# Reshaping a helical minibinder against a GYD domain-containing protein

An arginine gives this target site its most distinctive feature. It places a positive charge on a helical surface where many of the neighbouring side chains are nonpolar, so a binder here has both a greasy surface to cover and a charge to answer. The target is a GYD domain-containing protein from Phycisphaerae, and the sequence used may be only one domain of it.

Target sequence: MSTTVYAVYFSGPGDYELAKSIEPTARVATSAMHSAVAMRMEVFSWHDDENYRLLIDATSKAGRTLLRIFTALLEHEIGAENFTACPAFDKDVTQVTEWKQYGCAG

The arginine is R68. Around it lie the nonpolar residues V28, A29, A32, M33, I69, A72 and L73, with polar or charged groups at T25, H76 and E77. The binder is an 85-residue minibinder.

Starting design: QVKKIKKRAISFITRVMIELKRFIKDNGFDIPEFEDYFKKFYELLEELKEKDFEDEDELLDFFIKFLKVVMPLIAKIKKKAKKKK

The predicted pose of the binder on its target:
């Protein structure tokens, strides 16, 4: 079982709040590329307000689509210099796995 | 698989164009004011219909081009709606 999670960090809380408002648009757009079942079962994201970051599960193709659309829209809206997307650390992957078990996203 | 996703993308883009035109009309805005945006939408839609994509990544890249046109249009509509109050 190999889980791939990306963490998206922002230069400040304002950019983070704007990013949270963009994420639903990215999810709707992702739904144009994948089935309703894939969207429900494979596409997960979480808001980490304490660290001004979003975590996106990119394990599935649908999850990778969300990540790609989301980051493209962020680049357009806030500029590439104001966010960073990188693979999450092992502790974050463990945390995401626990969150998925409880059916919570964001 | 690519053909199926392409059909869904065409349907989605068409629906978005219809909904945006209806919203502009319902708010009393003049549709010709937004014509340049819809011209770009139609050009992208025609390109999408004609292009043979090699894989899903190529199709996704094209779909992102469409979304980049939609975002400025939505921003313009929001700005115009605020001035109308």
């Amino acid at each position: 079982m190999s889980t791939t999670v990306y963490a998206v960090y922002f230069s400040g809380p304002g950019d983070y709040e704007l990013a949270k408002s963009i994420e639903p648009t990215a999810r709707v757009a992702t739904s144009a590329m994948h089935s309703a079942v894939a969207m429900r079962m494979e596409v997960f994201s979480w808001h980490d307000d304490e660290n001004y970051r979003l975590l996106i599960d990119a394990t599935s193709k649908a999850g990778r689509t969300l990540l790609r659309i989301f980051t493209a829209l962020l680049e357009h809206e806030i500029g590439a210099e104001n966010f960073t997307a990188c693979p999450a650390f092992d502790k974050d992957v463990t945390q995401v796995t626990e969150w998925k078990q409880y059916g919570c996203a964001g | 698989q690519v053909k199926k996703i392409k059909k869904r993308a065409i349907s989605f883009i068409t629906r978005v164009m219809i909904e945006l035109k209806r919203f502009i009309k319902d708010n009393g805005f003049d549709i010709p004011e937004f014509e340049d945006y819809f011209k770009k939408f139609y050009e992208l839609l025609e390109e999408l219909k004609e292009k043979d994509f090699e894989d899903e990544d190529e199709l996704l890249d094209f779909f992102i081009k469409f979304l980049k046109v939609v975002m400025p249009l939505i921003a313009k509509i929001k700005k115009k709606a605020k001035k109308k109050k």

All structures and outcomes here are computed; no binding has been measured. The starting design has no reliably predicted placement on the target, so its contacts cannot be described. Each candidate below is compared with the parent, meaning the best design so far.

## Helix 3 beside H76 and E77

The first candidate carries two changes in the binder's third helix, P to S at position 72 and I to Q at position 74. With both in place, predicted binding to the target is stronger than for the parent, and the candidate becomes the new parent. A placement now emerges in which S72 hydrogen-bonds to target H76, while Q74 has no lasting contact. Proline fits poorly within a helix, so its removal may help, but the two changes are not separated.

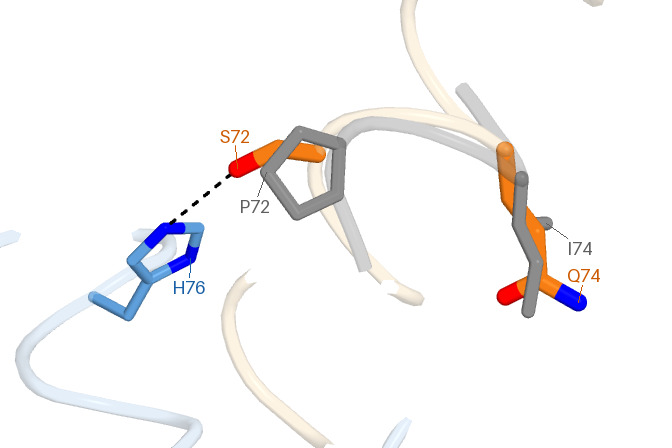
Close-up of P to S at position 72 and I to Q at position 74, with the old side chains gray, the new ones orange and target residue H76 blue. Throughout, dashed lines are the polar contacts of just the one model drawn; the text goes by what most predictions agree on, which may be fewer bonds.

The next candidate combines M to V at position 71 with K to A at position 80. Due to these changes, the interaction is predicted to be reinforced, and they are carried forward. M71 packs against target I22 and E77; V71 packs against L73 and E77 instead. Position 80 touches nothing steadily before or after. Elsewhere, Q74 gains a hydrogen bond to T25 as S72 loses its bond to H76. The smaller side chain at 71 may suit this spot, though the pair is tested only together.

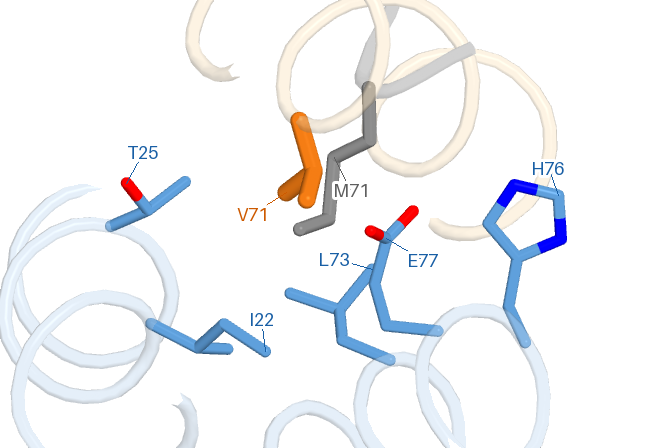
Close-up of M to V at position 71, with target residues I22, T25, L73, H76 and E77 drawn.

## The nonpolar patch and the charge at R68

Here F to L at position 12, in helix 1, is paired with I to E at position 64, in helix 3. Looking at the two changes, the predicted binding verdict is strongly unfavorable, and the parent stays. In the parent, F12 covers target V28, A29 and A32, and I64 packs against I69 and A72. The candidate has no reliable placement, so its new contacts are unknown. A likely reason is that glutamate puts a charge where a nonpolar side chain had been, but the loss of the aromatic ring at 12 may also contribute.

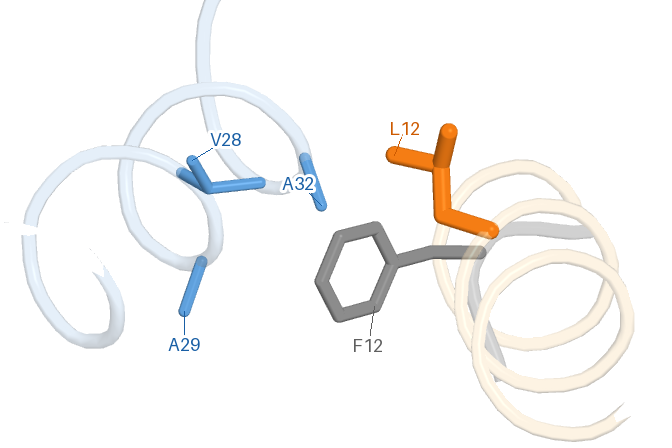
Close-up of F to L at position 12, with the variant laid onto the earlier design's pose and target residues V28, A29 and A32 drawn.

Three changes in helix 3 come next: D to N at position 61, L to K at position 67 and K to E at position 68. Put simply, they are predicted to make this binder stick to the target much less tightly, and none is kept. In the parent, D61 forms a salt bridge with target R68, L67 packs against A29, I69 and L73, and binder K68 lies against H76. No dependable placement survives. Removing a negative charge opposite R68 and adding a positive one among nonpolar residues could both hurt; their shares cannot be told apart.

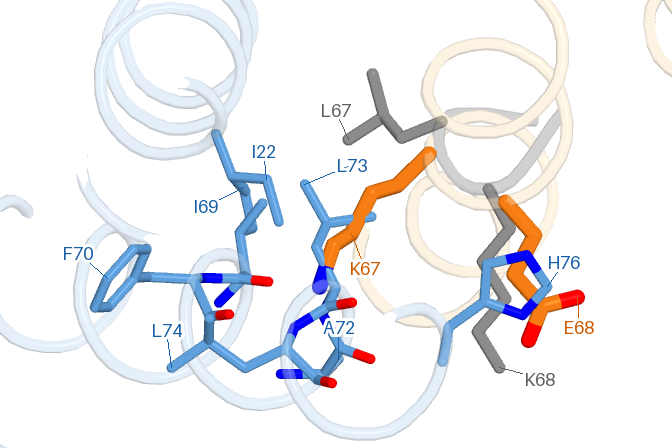
Close-up of L to K at position 67 and K to E at position 68, with the variant laid onto the earlier design's pose and target residues I22, I69, F70, A72, L73, L74 and H76 drawn.

Another candidate joins F to Y at position 12 with two changes in helix 3, D to P at position 57 and D to I at position 61. With these in place, predicted binding is weaker than for the parent, which remains unchanged. Y12 keeps its packing on target V28 but loses A29 and A32. D57 and D61 both form salt bridges with R68 in the parent, and D57 adds a backbone hydrogen bond; their replacements hold no steady contact. New hydrogen bonds from R8 to the backbone of H34, and from K68 and S72 to H76, do not make up the difference. The lost negative charges opposite R68 are a plausible cause.

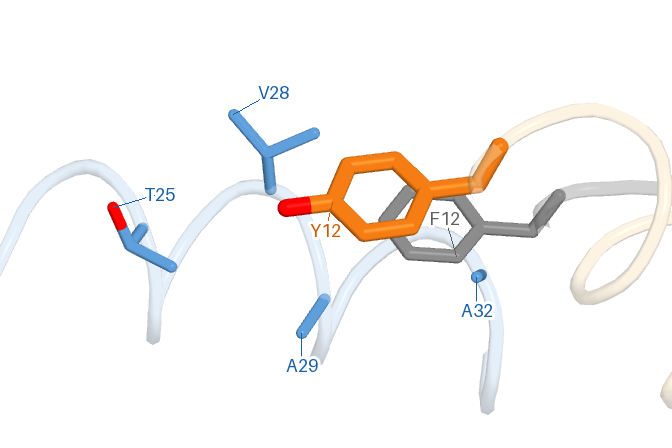
Close-up of F to Y at position 12, with target residues T25, V28, A29 and A32 drawn.

## The middle of helix 3 and the outer surface of helix 1

Helix 3 now takes F to Y at position 63, K to R at position 68 and V to M at position 71. Due to this set, the interaction is predicted to be undermined, so the parent is retained. Yet much of the contact pattern holds. F63 packs against target A29, A32 and M33; Y63 packs against A29, M33 and I69 and hydrogen-bonds to the backbone of A29. R68 in the binder still lies against H76, and M71 still meets L73 and E77. Q74 loses its hydrogen bond to T25, but the contacts give no clear reason for the weaker result.

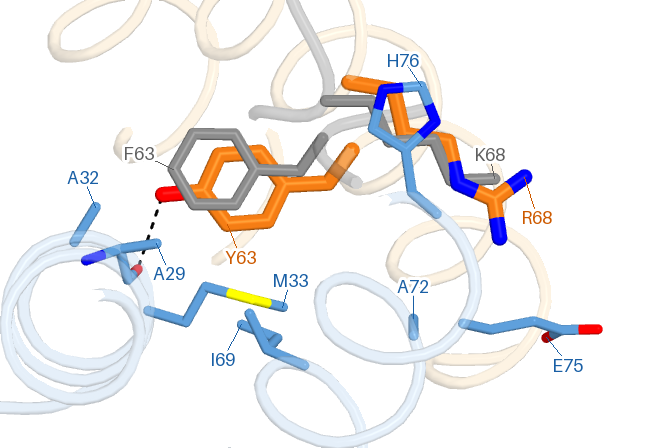
Close-up of F to Y at position 63 and K to R at position 68, with target residues A29, A32, M33, I69, A72, E75 and H76 drawn.

The following candidate changes three positions in helix 1: V to L at 2, K to E at 3 and D to K at 26. Looking at them together, the predicted binding verdict is neutral, and the parent stays in place. None of the three positions has a steady target contact before or after. Even reversing the charge at two of them has little predicted effect, which fits side chains lying away from the interface.

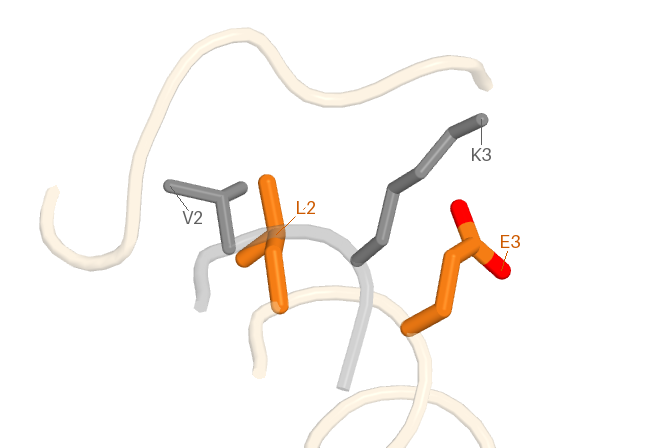
Close-up of V to L at position 2 and K to E at position 3, with no target residue close enough to be drawn.

## Helix 1 and helix 3 around A32 and M33

A single change follows, A to V at position 9 in helix 1. Put simply, it is predicted to make this binder stick to the target much more tightly, and the candidate becomes the parent. A9 has no steady contact with the target, whereas V9 lightly meets A32 and M33. A somewhat larger nonpolar side chain suits these nonpolar neighbours, but such slight contact does not explain the size of the gain.

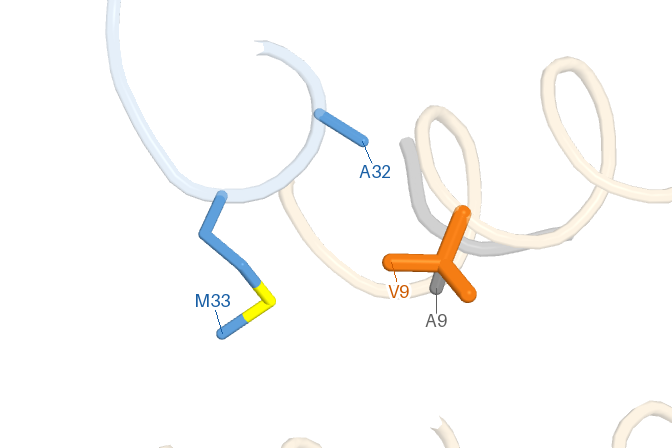
Close-up of A to V at position 9, with target residues A32 and M33 drawn.

Next, L to W at position 60 is combined with V to A at position 71, both in helix 3. With the two in place, predicted binding is far weaker than for the parent, and neither is adopted. L60 packs against target M33, R68 and I69 in the parent, and V71 against L73 and E77. The candidate no longer has a trustworthy placement. Tryptophan may be too bulky for the space leucine fills, while alanine offers less surface at 71; the test does not distinguish them.

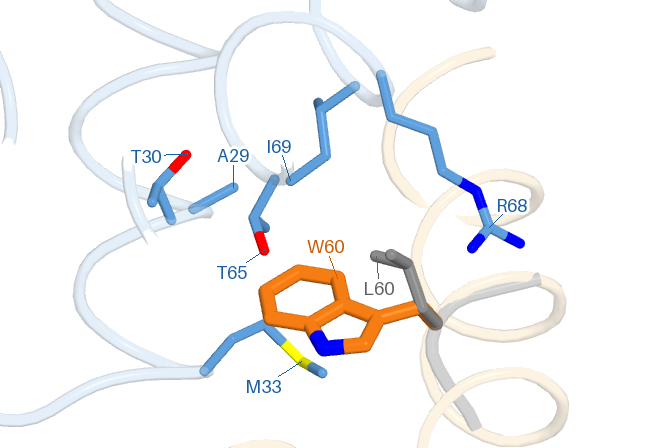
Close-up of L to W at position 60, with the variant laid onto the earlier design's pose and target residues A29, T30, M33, T65, R68 and I69 drawn.

R to N at position 8, in helix 1, is then tested with F to L at position 63, in helix 3. Despite these changes, the interaction is predicted to be undisturbed, and the parent is kept. R8 hydrogen-bonds to the backbone of target A32 and M33; N8 only grazes A32. L63 holds on to A29 and M33 but gives up A32, and L60 loses its packing on M33. Leucine is still nonpolar, which may preserve enough of the contact at 63, although the result belongs to the pair.

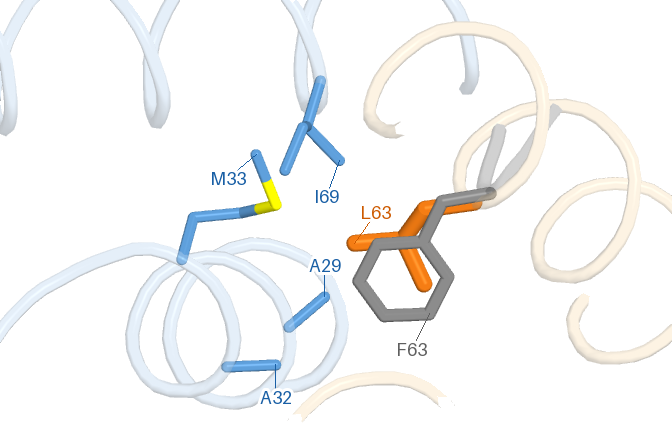
Close-up of F to L at position 63, with target residues A29, A32, M33 and I69 drawn.

## From I69 and A72 to the charged edge

I to T at position 64 is tested alone. Looking at this change in helix 3, the predicted binding verdict is unfavorable, so isoleucine stays. I64 packs against target I69 and A72, whereas T64 makes only light contact with those two residues and L73. Threonine is more polar and offers less nonpolar surface, a reasonable explanation for the loss.

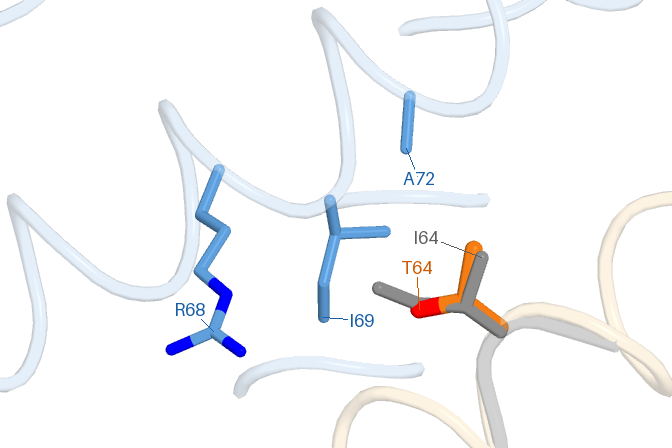
Close-up of I to T at position 64, with target residues R68, I69 and A72 drawn.

In the loop before helix 3, another candidate carries only E to K at position 54. Put simply, this change is predicted to make the binder stick to the target just as before, and the parent does not change. Neither side chain has a steady target contact, so the reversed charge probably has no close partner to attract or repel.

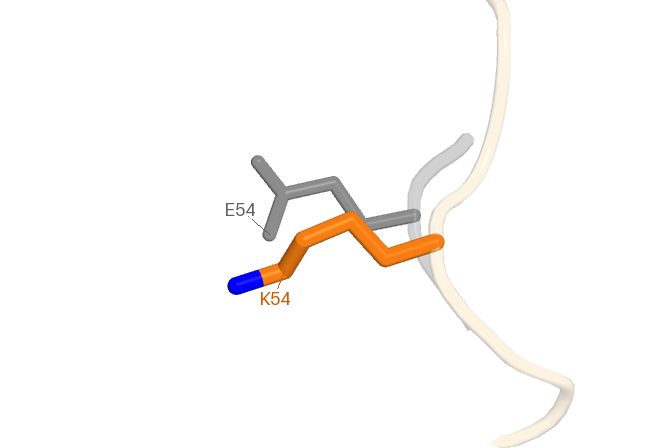
Close-up of E to K at position 54, with no target residue close enough to be drawn.

D to L at position 57 is joined by K to D at position 78, again in helix 3. With both in place, predicted binding is weaker than for the parent, which is retained. D57 forms a salt bridge with target R68; L57 still packs against that arginine but cannot pair with its charge. At 78, the lysine's light contact with S21 disappears. The missing salt bridge is the likelier reason, though the changes are not isolated.

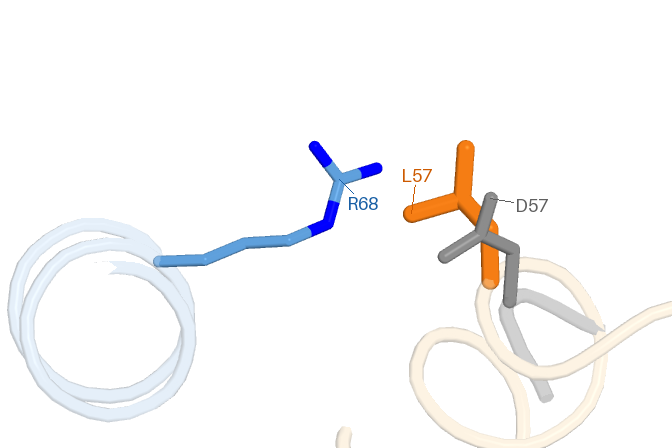
Close-up of D to L at position 57, with target residue R68 drawn.

## Side-chain size at the two helices

Three more changes in helix 3 arrive together: F to W at position 63, V to I at position 71 and Q to N at position 74. Due to them, the interaction is predicted to be undermined, and the parent stands. W63 keeps the packing on target A29, A32 and M33 and adds a hydrogen bond to the backbone of A29. I71 keeps L73 and E77, but N74 lacks the hydrogen bond that Q74 makes to T25. Contacts also disappear from R8 to the backbone of M33, from F12 to A29 and from L67 to L73. The shorter side chain at 74 may fail to reach T25, but that is only one possible contributor.

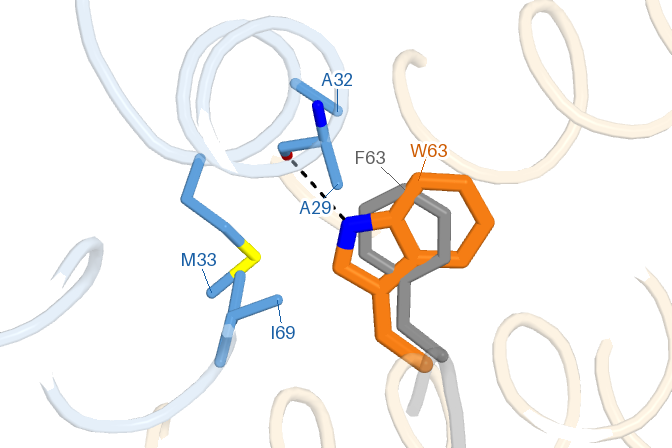
Close-up of F to W at position 63, with target residues A29, A32, M33 and I69 drawn.

V to F at position 9, in helix 1, is paired with S to T at position 72, in helix 3. Looking at the pair, the predicted binding verdict is strongly unfavorable, and the parent is unchanged. F9 packs more fully on target A32 and M33 than V9 does, and T72 gains hydrogen bonds to H76 and E77. Meanwhile, R8 loses its hydrogen bonds to the backbone of A32 and M33, and F63 loses M33. The larger ring at 9 may crowd its neighbours, but the pairing leaves that open.

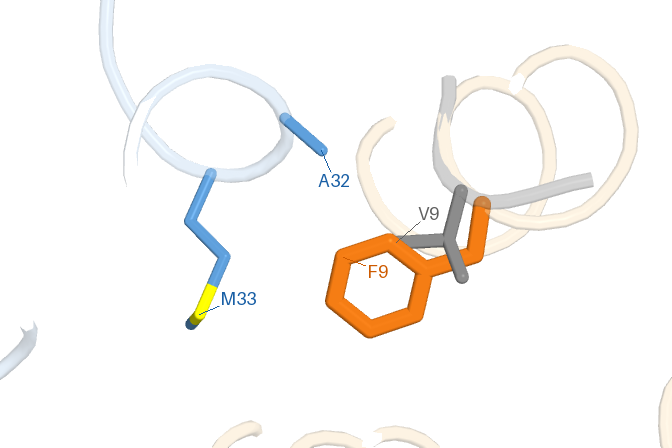
Close-up of V to F at position 9, with target residues A32 and M33 drawn.

## The edge near L18 and S21

This candidate combines D to K at position 26 in helix 1, A to V at position 75 in helix 3 and K to Q at position 85 in the tail. Put simply, the set is predicted to make this binder stick to the target more tightly, and it becomes the parent. Positions 26 and 85 show no steady contact before or after. V75 gains a light touch on target L18 and E77, and S72 gains a backbone hydrogen bond to E77. Added nonpolar surface at 75 may help, but the improvement belongs to the set.

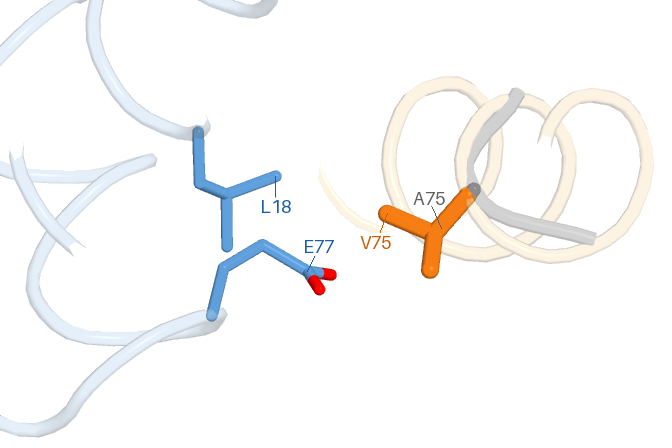
Close-up of A to V at position 75, with target residues L18 and E77 drawn.

K to R at position 78, near the end of helix 3, is tested alone. With this change in place, predicted binding is about the same as for the parent, so lysine remains. K78 only skims target S21, while R78 hydrogen-bonds to it. Both side chains are positively charged, and the extra hydrogen bond brings no clear predicted gain.

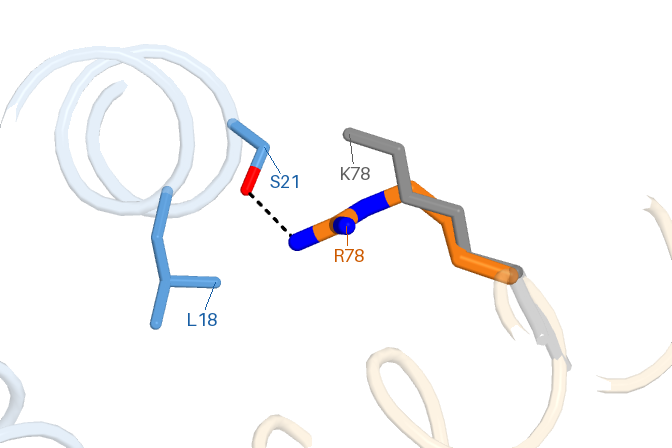
Close-up of K to R at position 78, with target residues L18 and S21 drawn.

## The face beneath A29 and M33

F to N at position 63 in helix 3 is also tested by itself. Due to this change, the interaction is predicted to be badly undermined, and phenylalanine is kept. F63 packs against target A29, A32 and M33; N63 has only slight contact with A29 and M33. A small polar side chain is a poor replacement for a large nonpolar one here, which is the likely reason.

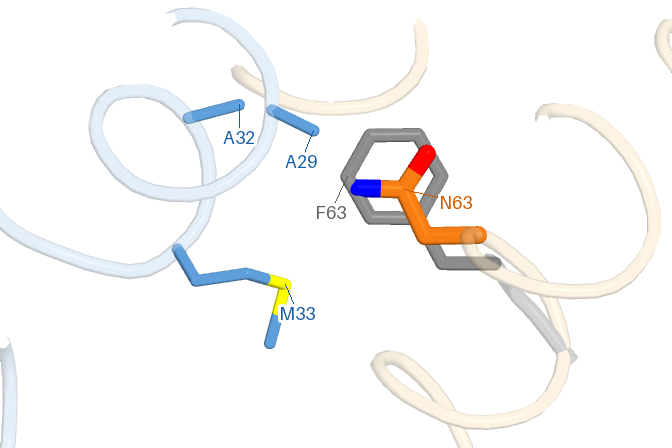
Close-up of F to N at position 63, with target residues A29, A32 and M33 drawn.

I to Y at position 5, in helix 1, is combined with I to T at position 64, in helix 3. Looking at both, the predicted binding verdict is strongly unfavorable, and the parent stays. Y5 still packs against target M33, but T64 again has only light contact with I69, A72 and L73. R8 loses its hydrogen bonds to the backbone of A32 and M33, and F63 loses M33, while D57 gains packing on R68. Threonine at 64 also weakens predicted binding when tested alone in an earlier parent, so it probably contributes; the effect of tyrosine remains unresolved.

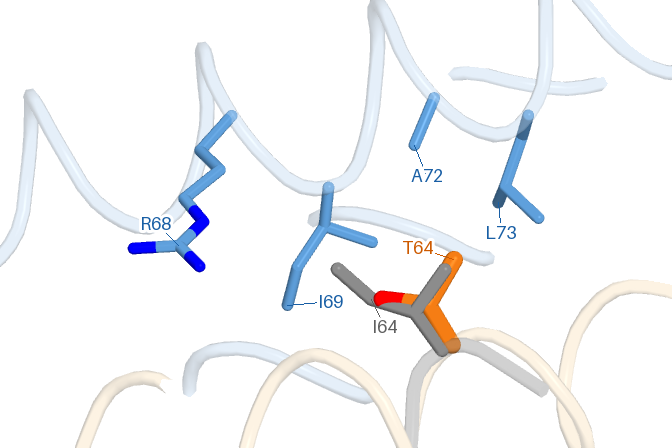
Close-up of I to T at position 64, with target residues R68, I69, A72 and L73 drawn.

## The best design as a whole

The best design is the parent that gained K26, V75 and Q85. It is predicted to bind far better than the starting design, and its modelled placement is confident.

Best design: QVKKIKKRVISFITRVMIELKRFIKKNGFDIPEFEDYFKKFYELLEELKEKDFEDEDELLDFFIKFLKVVVSLQVKIKKAAKKKQ

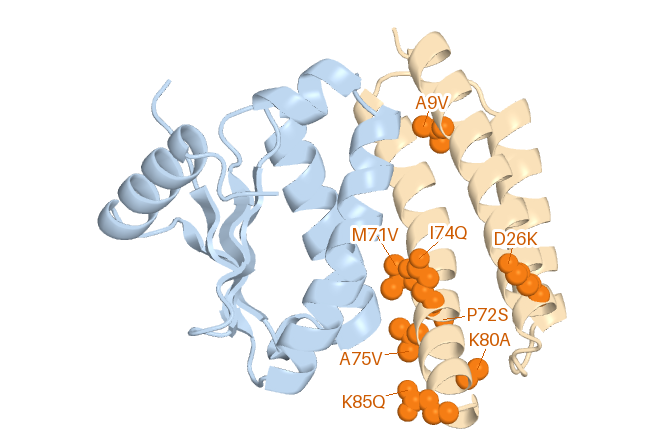
The whole final complex, with the target pale blue, the binder pale orange and the side chains that differ from the start shown as orange spheres.

## What this site wants from a binder

The predictions favor a nonpolar core built from two helices. In helix 1, I5 packs against target M33 and F12 against V28 and A32. In helix 3, L60, F63, I64, L67 and V71 cover much of the surface from I22 and A29 to L73. The clearest evidence is at 63 and 64, where asparagine and threonine, each tested alone, weaken predicted binding. Leucine at 63 is tolerated alongside a change at 8, so a nonpolar side chain seems to matter more there than an aromatic ring.

Size matters too. Valine at 9 gives a large predicted gain by itself, while phenylalanine there appears only in a much weaker pair. Valine also serves at 71; methionine, alanine and isoleucine there all come in weaker combinations, so none can be blamed alone.

Facing R68, the predictions favor acids at 57 and 61, both of which form salt bridges with it. Every candidate that replaces either one is weaker, though always with other changes present. E56 adds a salt bridge to target K61. Near the edge, Q74 hydrogen-bonds to T25 and S72 uses its backbone to reach E77, but neither contact is isolated as a cause of better binding.

Positions 2, 3 and 54 appear tolerant, even to charge reversal at 3 and 54. What the predictions advise against most clearly is polar substitution at 63 or 64; charge within the nonpolar core and loss of the acids facing R68 also look risky, with less certainty.